# Mutating an antibody Fv against the molybdopterin synthase sulfur carrier subunit

The target was the archaeal molybdopterin synthase sulfur carrier subunit.

Target sequence: MRVEKSFRGISKRLATHYLGNLGGERIEGDPEGEGPVTVEGSDWTATLTAEKVDVAASIRLTEVTVVFEGEEETLPELVDDFSQKAMRAGG

Starting Fv, numbered sequentially along each chain: VH: QITLKESGPTLVKPTQTLTLTCTFSGFEFDIGGTGLSWIRQPPGKALEWLASIYWNGGKSYNPSLKSRLTVTKDTSKNQVVLTMTNMDPVDTATYYCARKIFRLLVYWGQGTLVTVSS VL: DIQMTQSPSSLSTSVGDRVTITCRASQDSFSKVAWYQQKPGKAPKLLIYDDDELLSGVASRFSGSGSGTDFTFTISSLQPEDVATYFCQQTVNFRWTFGQGTKLEIK

Backbone model:
Amino acid sequence: MRVEKSFRGISKRLATHYLGNLGGERIEGDPEGEGPVTVEGSDWTATLTAEKVDVAASIRLTEVTVVFEGEEETLPELVDDFSQKAMRAGG
Amino acid sequence: QITLKESGPTLVKPTQTLTLTCTFSGFEFDIGGTGLSWIRQPPGKALEWLASIYWNGGKSYNPSLKSRLTVTKDTSKNQVVLTMTNMDPVDTATYYCARKIFRLLVYWGQGTLVTVSS
Amino acid sequence: DIQMTQSPSSLSTSVGDRVTITCRASQDSFSKVAWYQQKPGKAPKLLIYDDDELLSGVASRFSGSGSGTDFTFTISSLQPEDVATYFCQQTVNFRWTFGQGTKLEIK
Repeated sequence: MRVEKSFRGISKRLATHYLGNLGGERIEGDPEGEGPVTVEGSDWTATLTAEKVDVAASIRLTEVTVVFEGEEETLPELVDDFSQKAMRAGG
Repeated sequence: QITLKESGPTLVKPTQTLTLTCTFSGFEFDIGGTGLSWIRQPPGKALEWLASIYWNGGKSYNPSLKSRLTVTKDTSKNQVVLTMTNMDPVDTATYYCARKIFRLLVYWGQGTLVTVSS
Repeated sequence: DIQMTQSPSSLSTSVGDRVTITCRASQDSFSKVAWYQQKPGKAPKLLIYDDDELLSGVASRFSGSGSGTDFTFTISSLQPEDVATYFCQQTVNFRWTFGQGTKLEIK
């Protein structure tokens, strides 16, 4: 199962931290650097990328895209739990 | 053009309840990432966040003041209302409303000075 | 909760000088910092967001840097119009935390 989600107003560093709280471990990439970050859980993997996007008032926010891959029975709950954390951080 | 304006009493007696209204224009409140925050500043002192209300109706309060604060919205009137109970002279401050864009307070009202004294 | 402590609390220096203000978070929140300027009798004005991004229309002499718990705001060459109080800010878990402010004056 593969799910892709994007979140504005957070960073790869914060997203990696949240995935760690959900049982993941960063195995590749620098959360503060350019390029993708890979986080691996017991039966899932998440790949994080980031780019700047324009929002109101000429503000450029970071948009983090997370590609989740894993078991069909587990992944929906993981994606929902992560999304709630990301929403609280980005508002 | 985005505007925010705080309105309400400028003089309140100790123990009274303060009600402040922020009237806004130039943006849609119900868009994701949008919200409005109340911040106060005692004369010559630091900014202190009071409460926020978000596009989805969610609310957050400063924990040290939570029992005294209520924030509500009426988007049909483009208004957000702050209520603060049991006012005390230490609550004398300029009260601001500010539009948040995600985690940033980008547009601020001019503020309203509220004096609490007998 | 995260506390933001600014240093120095006040600063008096000369036009043309480099000004450095630091902000220290009590713990790493993984959140970016914003910097505001507040002139006497006015509302705060956002200058810098996401640690180092200048808001459109802000003079290039202003800059920001830092990560984790230590953040820095710099004015490369102080101008008379920069007399103000400067604040750092983070938002963590729907809670808004401001530094106590740094009052900047000219000798």

All structures and outcomes here are computational: a model's assessment of the predicted interface, not an assay, decided each round.

## 1. VL F30H

VL F30, in CDR-L1, rested against R13, L14 and H17 on a target helix. Per the model, mutating it to histidine probably impaired recognition of the target severely.

The mutant could not be placed on the target with confidence, so its contacts were unknown. A smaller, more polar ring may have been a poor match for L14 and the hydrocarbon stem of R13. The starting design remained the parent sequence.

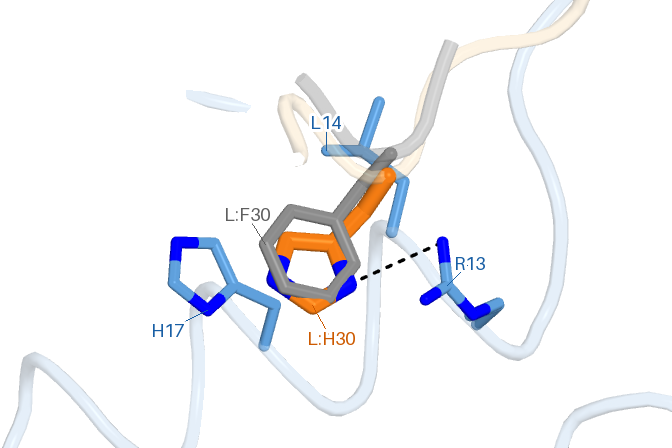
VL F30H beside target R13, L14 and H17, with the old side chain in gray, the new one in orange and target residues in blue. Throughout, dashed lines are the polar contacts of just the one model drawn; the description keeps to bonds found in a majority of the models.

## 2. VL F30V

The same phenylalanine, lying on target R13, L14 and H17, was changed to valine. Predicted affinity was greatly diminished versus the parent sequence, and F30 stayed.

Again no reliable model of the complex emerged. Valine is nonpolar but short and branched, which suggested that this site needed reach or a flat face as well as hydrophobicity.

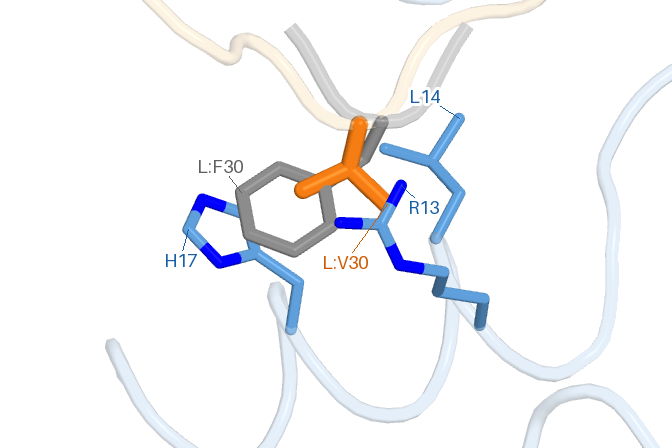
VL F30V with target R13, L14 and H17.

## 3. VH R103H

VH R103, in CDR-H3, hydrogen-bonded to the backbone of target G9 and A89 and lay against A89 and G90. With R103H on the binder, predicted binding went up, and the mutant became the parent sequence.

Histidine kept the bond to G9 and settled against that residue, while neighbouring VH F102 gained contact with target G91. VH I101 and Y107 drew back from target A56 and A57, and the salt bridge from VL D50 to target K52 was lost. A compact hydrogen-bonding ring may have fitted these glycine-containing loops better than arginine, while bringing less positive charge near target R8.

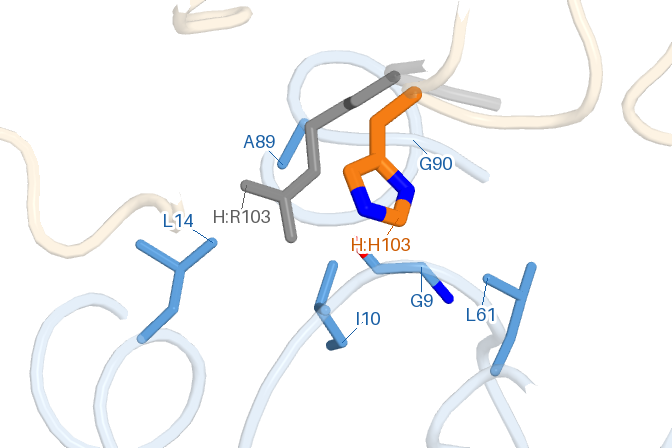
VH R103H among target G9, L14, L61, A89 and G90.

## 4. VH Y107F

VH Y107, in CDR-H3, only grazed target A57. Removing its hydroxyl with Y107F appeared inconsequential for predicted binding.

Phenylalanine sat more fully against A57, but covering a single methyl group probably offered little. The mutation was not carried forward.

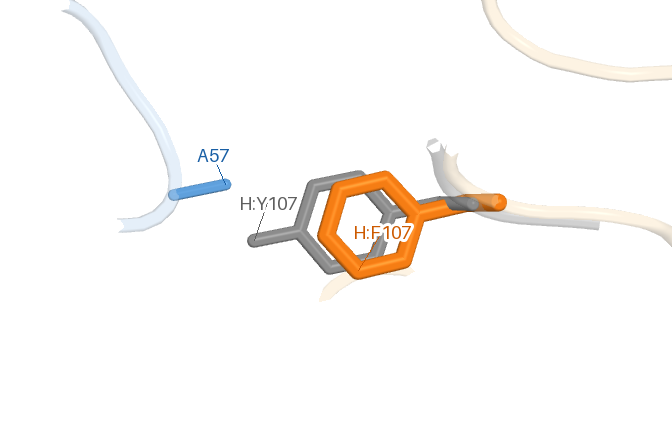
VH Y107F next to target A57.

## 5. VH F102D

VH F102, in CDR-H3, was nestled among target R8, V55, L61, G90 and G91. In this binder, F102D reduced predicted binding, and the parent sequence was kept.

Aspartate formed a salt bridge with R8 and still touched L61, but gave up V55 and both glycines. The Fv shifted on the target: VH Y54 hydrogen-bonded to the G91 backbone, VL W96 met G91, and VH H103 lost its bond to G9. The new charge pair evidently could not replace a broad aromatic surface in this partly nonpolar site.

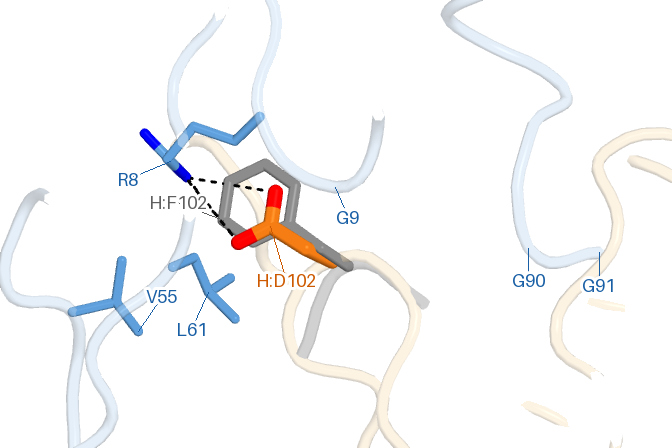
VH F102D among target R8, V55, L61, G90 and G91.

## 6. VL F30M

Methionine replaced VL F30 against target R13, L14 and H17. Per the model, F30M probably impaired recognition of the target, and it was dropped.

Methionine reached the same residues, so the contacts alone did not explain the loss. A flexible chain may have covered the helix less snugly than a rigid ring, and paid more entropy to hold still.

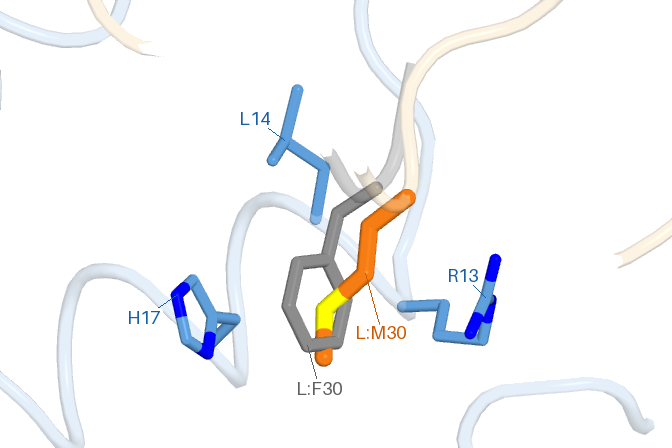
VL F30M with target R13, L14 and H17.

## 7. VH H103V

VH H103, which touched target G9 and hydrogen-bonded to its backbone, was mutated to valine. Computed affinity was diminished versus the parent sequence, so histidine stayed.

Valine lay against G9 and G90, but its side chain could not form a hydrogen bond. VH F102 also lost contact with target G90 and G91. These losses probably outweighed the return of the salt bridge between VL D50 and target K52.

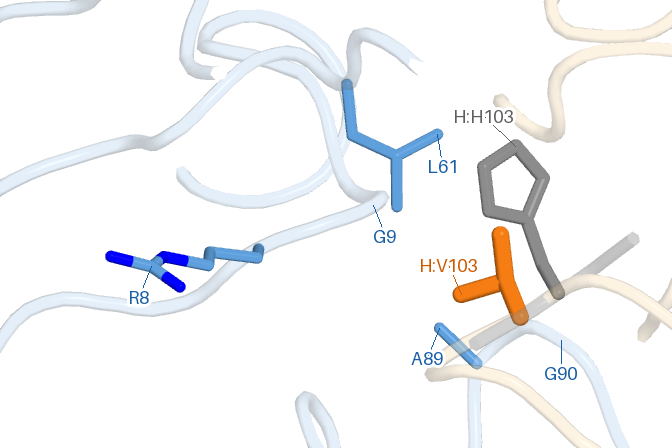
VH H103V near target R8, G9, A89 and G90.

## 8. VL L55Y

VL L55, in CDR-L2, leaned on I59 in a target strand. With L55Y on the binder, predicted binding was flat against the parent sequence.

Tyrosine kept the I59 contact and added a hydrogen bond to the backbone of target A57, while VH I101 and Y107 returned to target A56 and A57. The new bond may simply have replaced one to water. Leucine was retained.

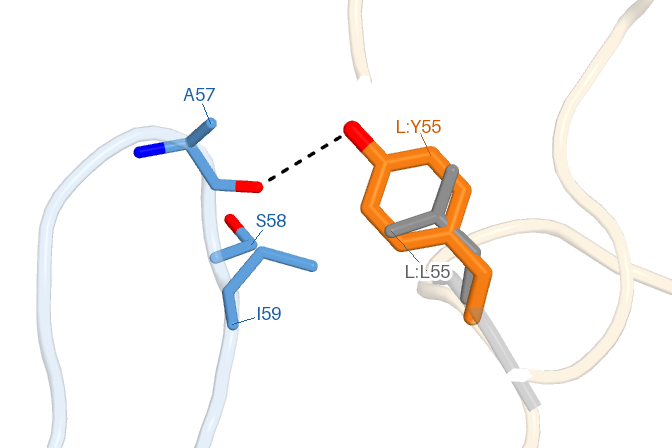
VL L55Y beside target A57, S58 and I59.

## 9. VH L104M

VH L104, in CDR-H3, made only glancing contact with target I59 and L61. L104M appeared detrimental to modelled binding and was not kept.

Methionine made firmer contact with I59, so the contacts offered no clear cause. One possibility is that leucine's branched shape helped to brace the loop carrying VH positions 102 and 103.

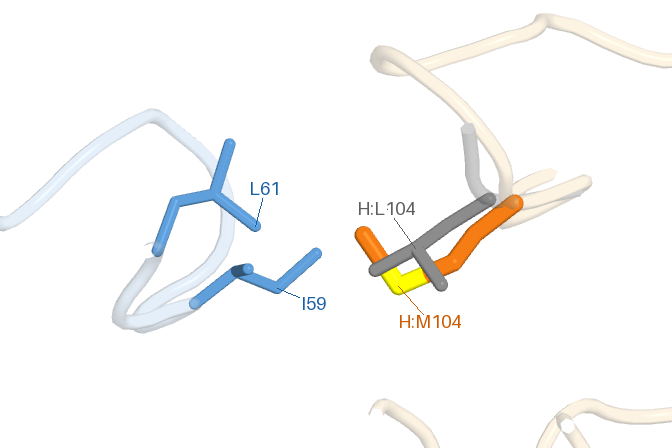
VH L104M with target I59 and L61.

## 10. VH F102Y and VL V92L

This round combined VH F102Y with VL V92L. F102 contacted target R8, V55, L61, G90 and G91, whereas V92, in CDR-L3, had no consistent contact with the target. In this binder, the pair boosted predicted binding, and both mutations entered the parent sequence.

Tyrosine preserved the contacts of phenylalanine and added a hydrogen bond to R8. VL L92 still had no steady partner on the target, although nearby VL F94 gained contact with target A89. The benefit could have come from the hydroxyl, from a subtle adjustment of CDR-L3, or from both, since neither mutation was tried alone.

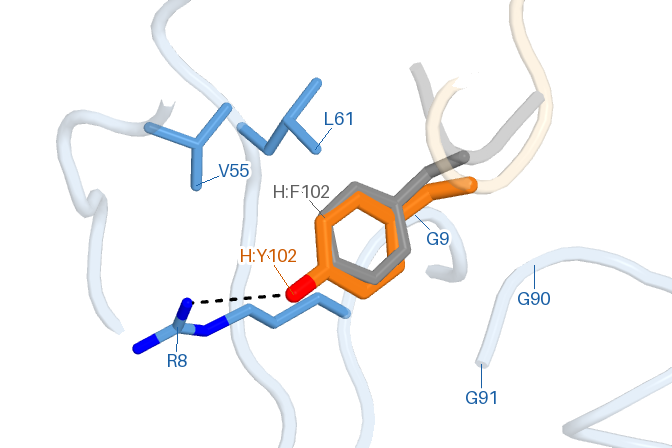
VH F102Y among target R8, V55, L61, G90 and G91.

## 11. VL K32M

VL K32, in CDR-L1, just brushed target S11. Per the model, K32M probably impaired recognition of the target, and lysine stayed.

Methionine lightly touched target G9 and L14. New contacts formed from VH V106 to target I59, VL Y49 to R60 and VL L92 to L14. In CDR-H2, however, VH Y54 came away from target M87 and R88, and VH W55 from M87. Lysine may have helped to seat the Fv so that CDR-H2 could reach this helix.

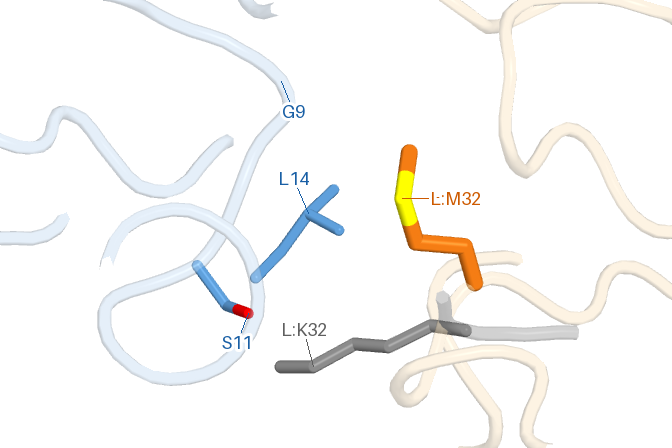
VL K32M near target G9, S11 and L14.

## 12. VL F30H and VL K32M

Two CDR-L1 mutations were made together: F30H, where phenylalanine covered target R13, L14 and H17, and K32M, where lysine skimmed target S11. Expected affinity was diminished versus the parent sequence, and neither was carried forward.

Histidine met the same helix residues, and methionine rested on S11. VH H103 and VL Y49 gained contact with target L61, but VH Y54 lost target R88 and VL F94 lost A89. Both mutations had been unfavorable alone, so either could have contributed. The drop was milder than in round 1, but the parent sequence had changed, so this did not show that K32M compensated for F30H.

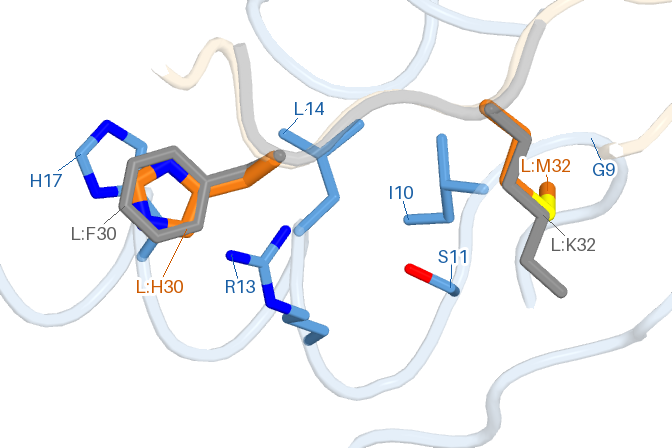
VL F30H and K32M with target S11, R13, L14 and H17.

## 13. VH G58D

VH G58, in CDR-H2, made no lasting contact with the target. With G58D on the binder, computed binding stayed level with the parent sequence.

Aspartate touched target M87 and formed a salt bridge with R88. The cost of stripping water from the charges, or of losing glycine's backbone freedom, may have cancelled the gain. Glycine was kept.

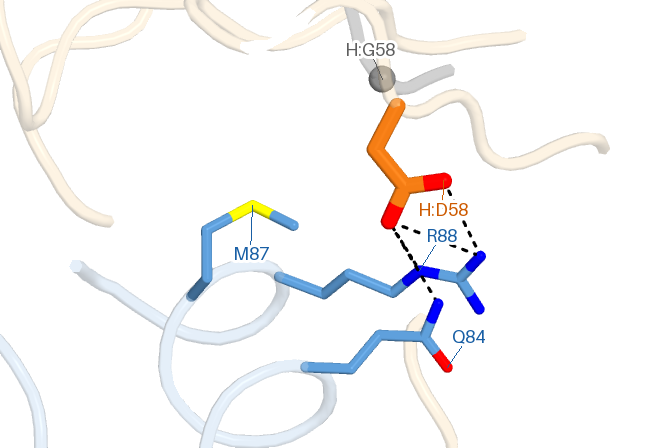
VH G58D beside target Q84, M87 and R88.

## 14. VH L104V

In the current parent sequence, VH L104 lay against target I59. Shortening it with L104V appeared detrimental to predicted binding, and the mutation was dropped.

Valine still touched I59, and VH I101 and V106 gained contacts with target A56 and I59, respectively. As in round 11, though, VH Y54 lost target M87 and R88, and VH W55 lost M87. A different shape at position 104 may have altered how CDR-H3 sat, with effects across the interface.

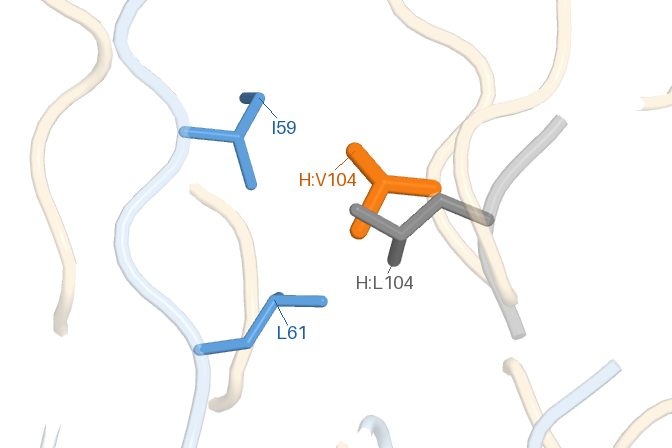
VH L104V with target I59 and L61.

## 15. VH G32I

VH G32, in CDR-H1, had no stable contact with the target. In this binder, G32I did not appreciably alter predicted binding, and it was not adopted.

Isoleucine only just reached target G91, probably too lightly to matter. VH Y102 lost its hydrogen bond to target R8 with no evident penalty, which cautioned against crediting that bond alone for round 10.

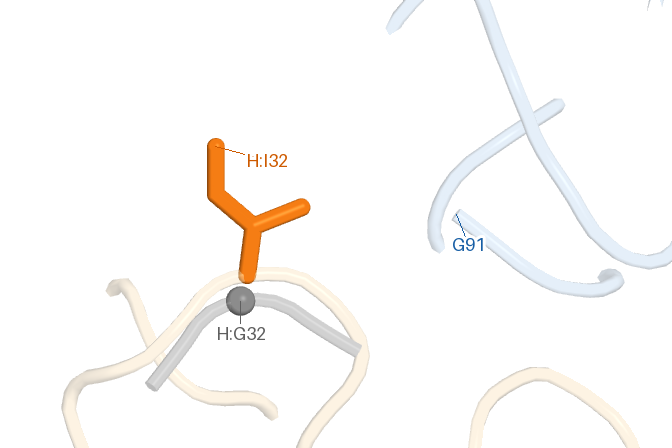
VH G32I next to target G91.

## 16. VH L104M

L104M was tried again, now alongside VH Y102 and VL L92, with the original leucine resting on target I59. Per the model, it probably impaired recognition of the target, and leucine stayed.

Methionine contacted target L61 in place of I59, and the bond from VH Y102 to target R8 disappeared. That bond had been dispensable in round 15, and methionine had also fared worse in round 9 while touching I59. A preference for leucine's shape was therefore the simplest reading of all the results at this position.

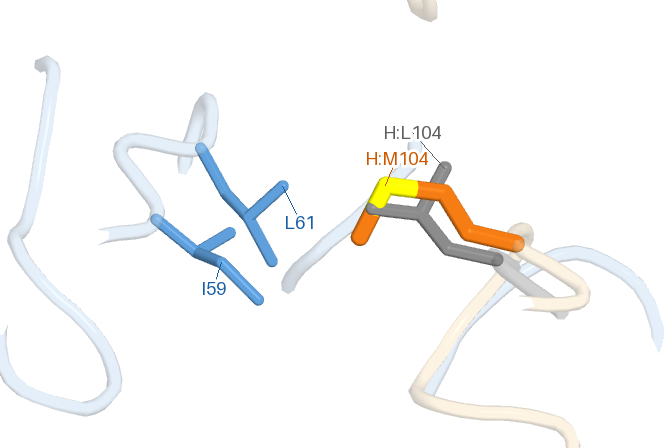
VH L104M beside target I59 and L61.

## Final design

The best design was the one from round 10, carrying VH F102Y, VH R103H and VL V92L. It was predicted to bind far better than the starting Fv, and its interface was modelled with confidence.

Final sequence: VH: QITLKESGPTLVKPTQTLTLTCTFSGFEFDIGGTGLSWIRQPPGKALEWLASIYWNGGKSYNPSLKSRLTVTKDTSKNQVVLTMTNMDPVDTATYYCARKIYHLLVYWGQGTLVTVSS VL: DIQMTQSPSSLSTSVGDRVTITCRASQDSFSKVAWYQQKPGKAPKLLIYDDDELLSGVASRFSGSGSGTDFTFTISSLQPEDVATYFCQQTLNFRWTFGQGTKLEIK

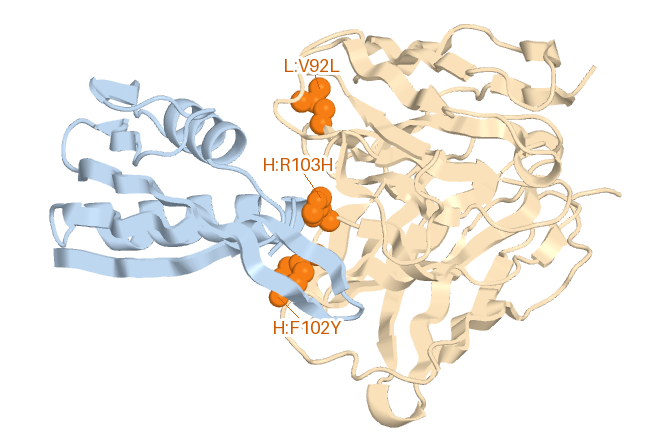
The whole final complex, with the target in pale blue, the binder in pale orange and the side chains that differ from the start as orange spheres.

## What this target wants from a binder

The predictions favored aromatic rings at two sites. At VL 30, phenylalanine suited the helix face of target R13, L14 and H17 better than histidine, valine or methionine. At VH 102, tyrosine or phenylalanine spanned target R8, V55, L61 and the terminal glycines. Next to it, the model preferred a compact hydrogen-bonding histidine at VH 103, facing the target G9 backbone, and leucine at VH 104, facing target I59.

In the final model, VH I101, VL Y49 and VL L55 also surrounded target I59, and VL 55 tolerated tyrosine. The aromatic VH Y54, VH W55 and VL F94 covered the target helix around M87 and R88, while the acidic VL D28 and E53 paired with target R13 and K52. Apart from VL 55, these positions were not mutated, so their importance was inferred from contacts.

The predictions disfavored trading the VH 102 ring for a small charged group, removing the hydrogen bond at VH 103, reshaping VH L104 and replacing VL K32 with methionine. Loss of CDR-H2 contact with target M87 or R88 repeatedly accompanied weaker predicted binding. Added contacts to target A57 and an extra salt bridge to R88 brought no predicted gain, so the model favored preserving the close fit of CDR-L1 and CDR-H3 over simply adding contacts.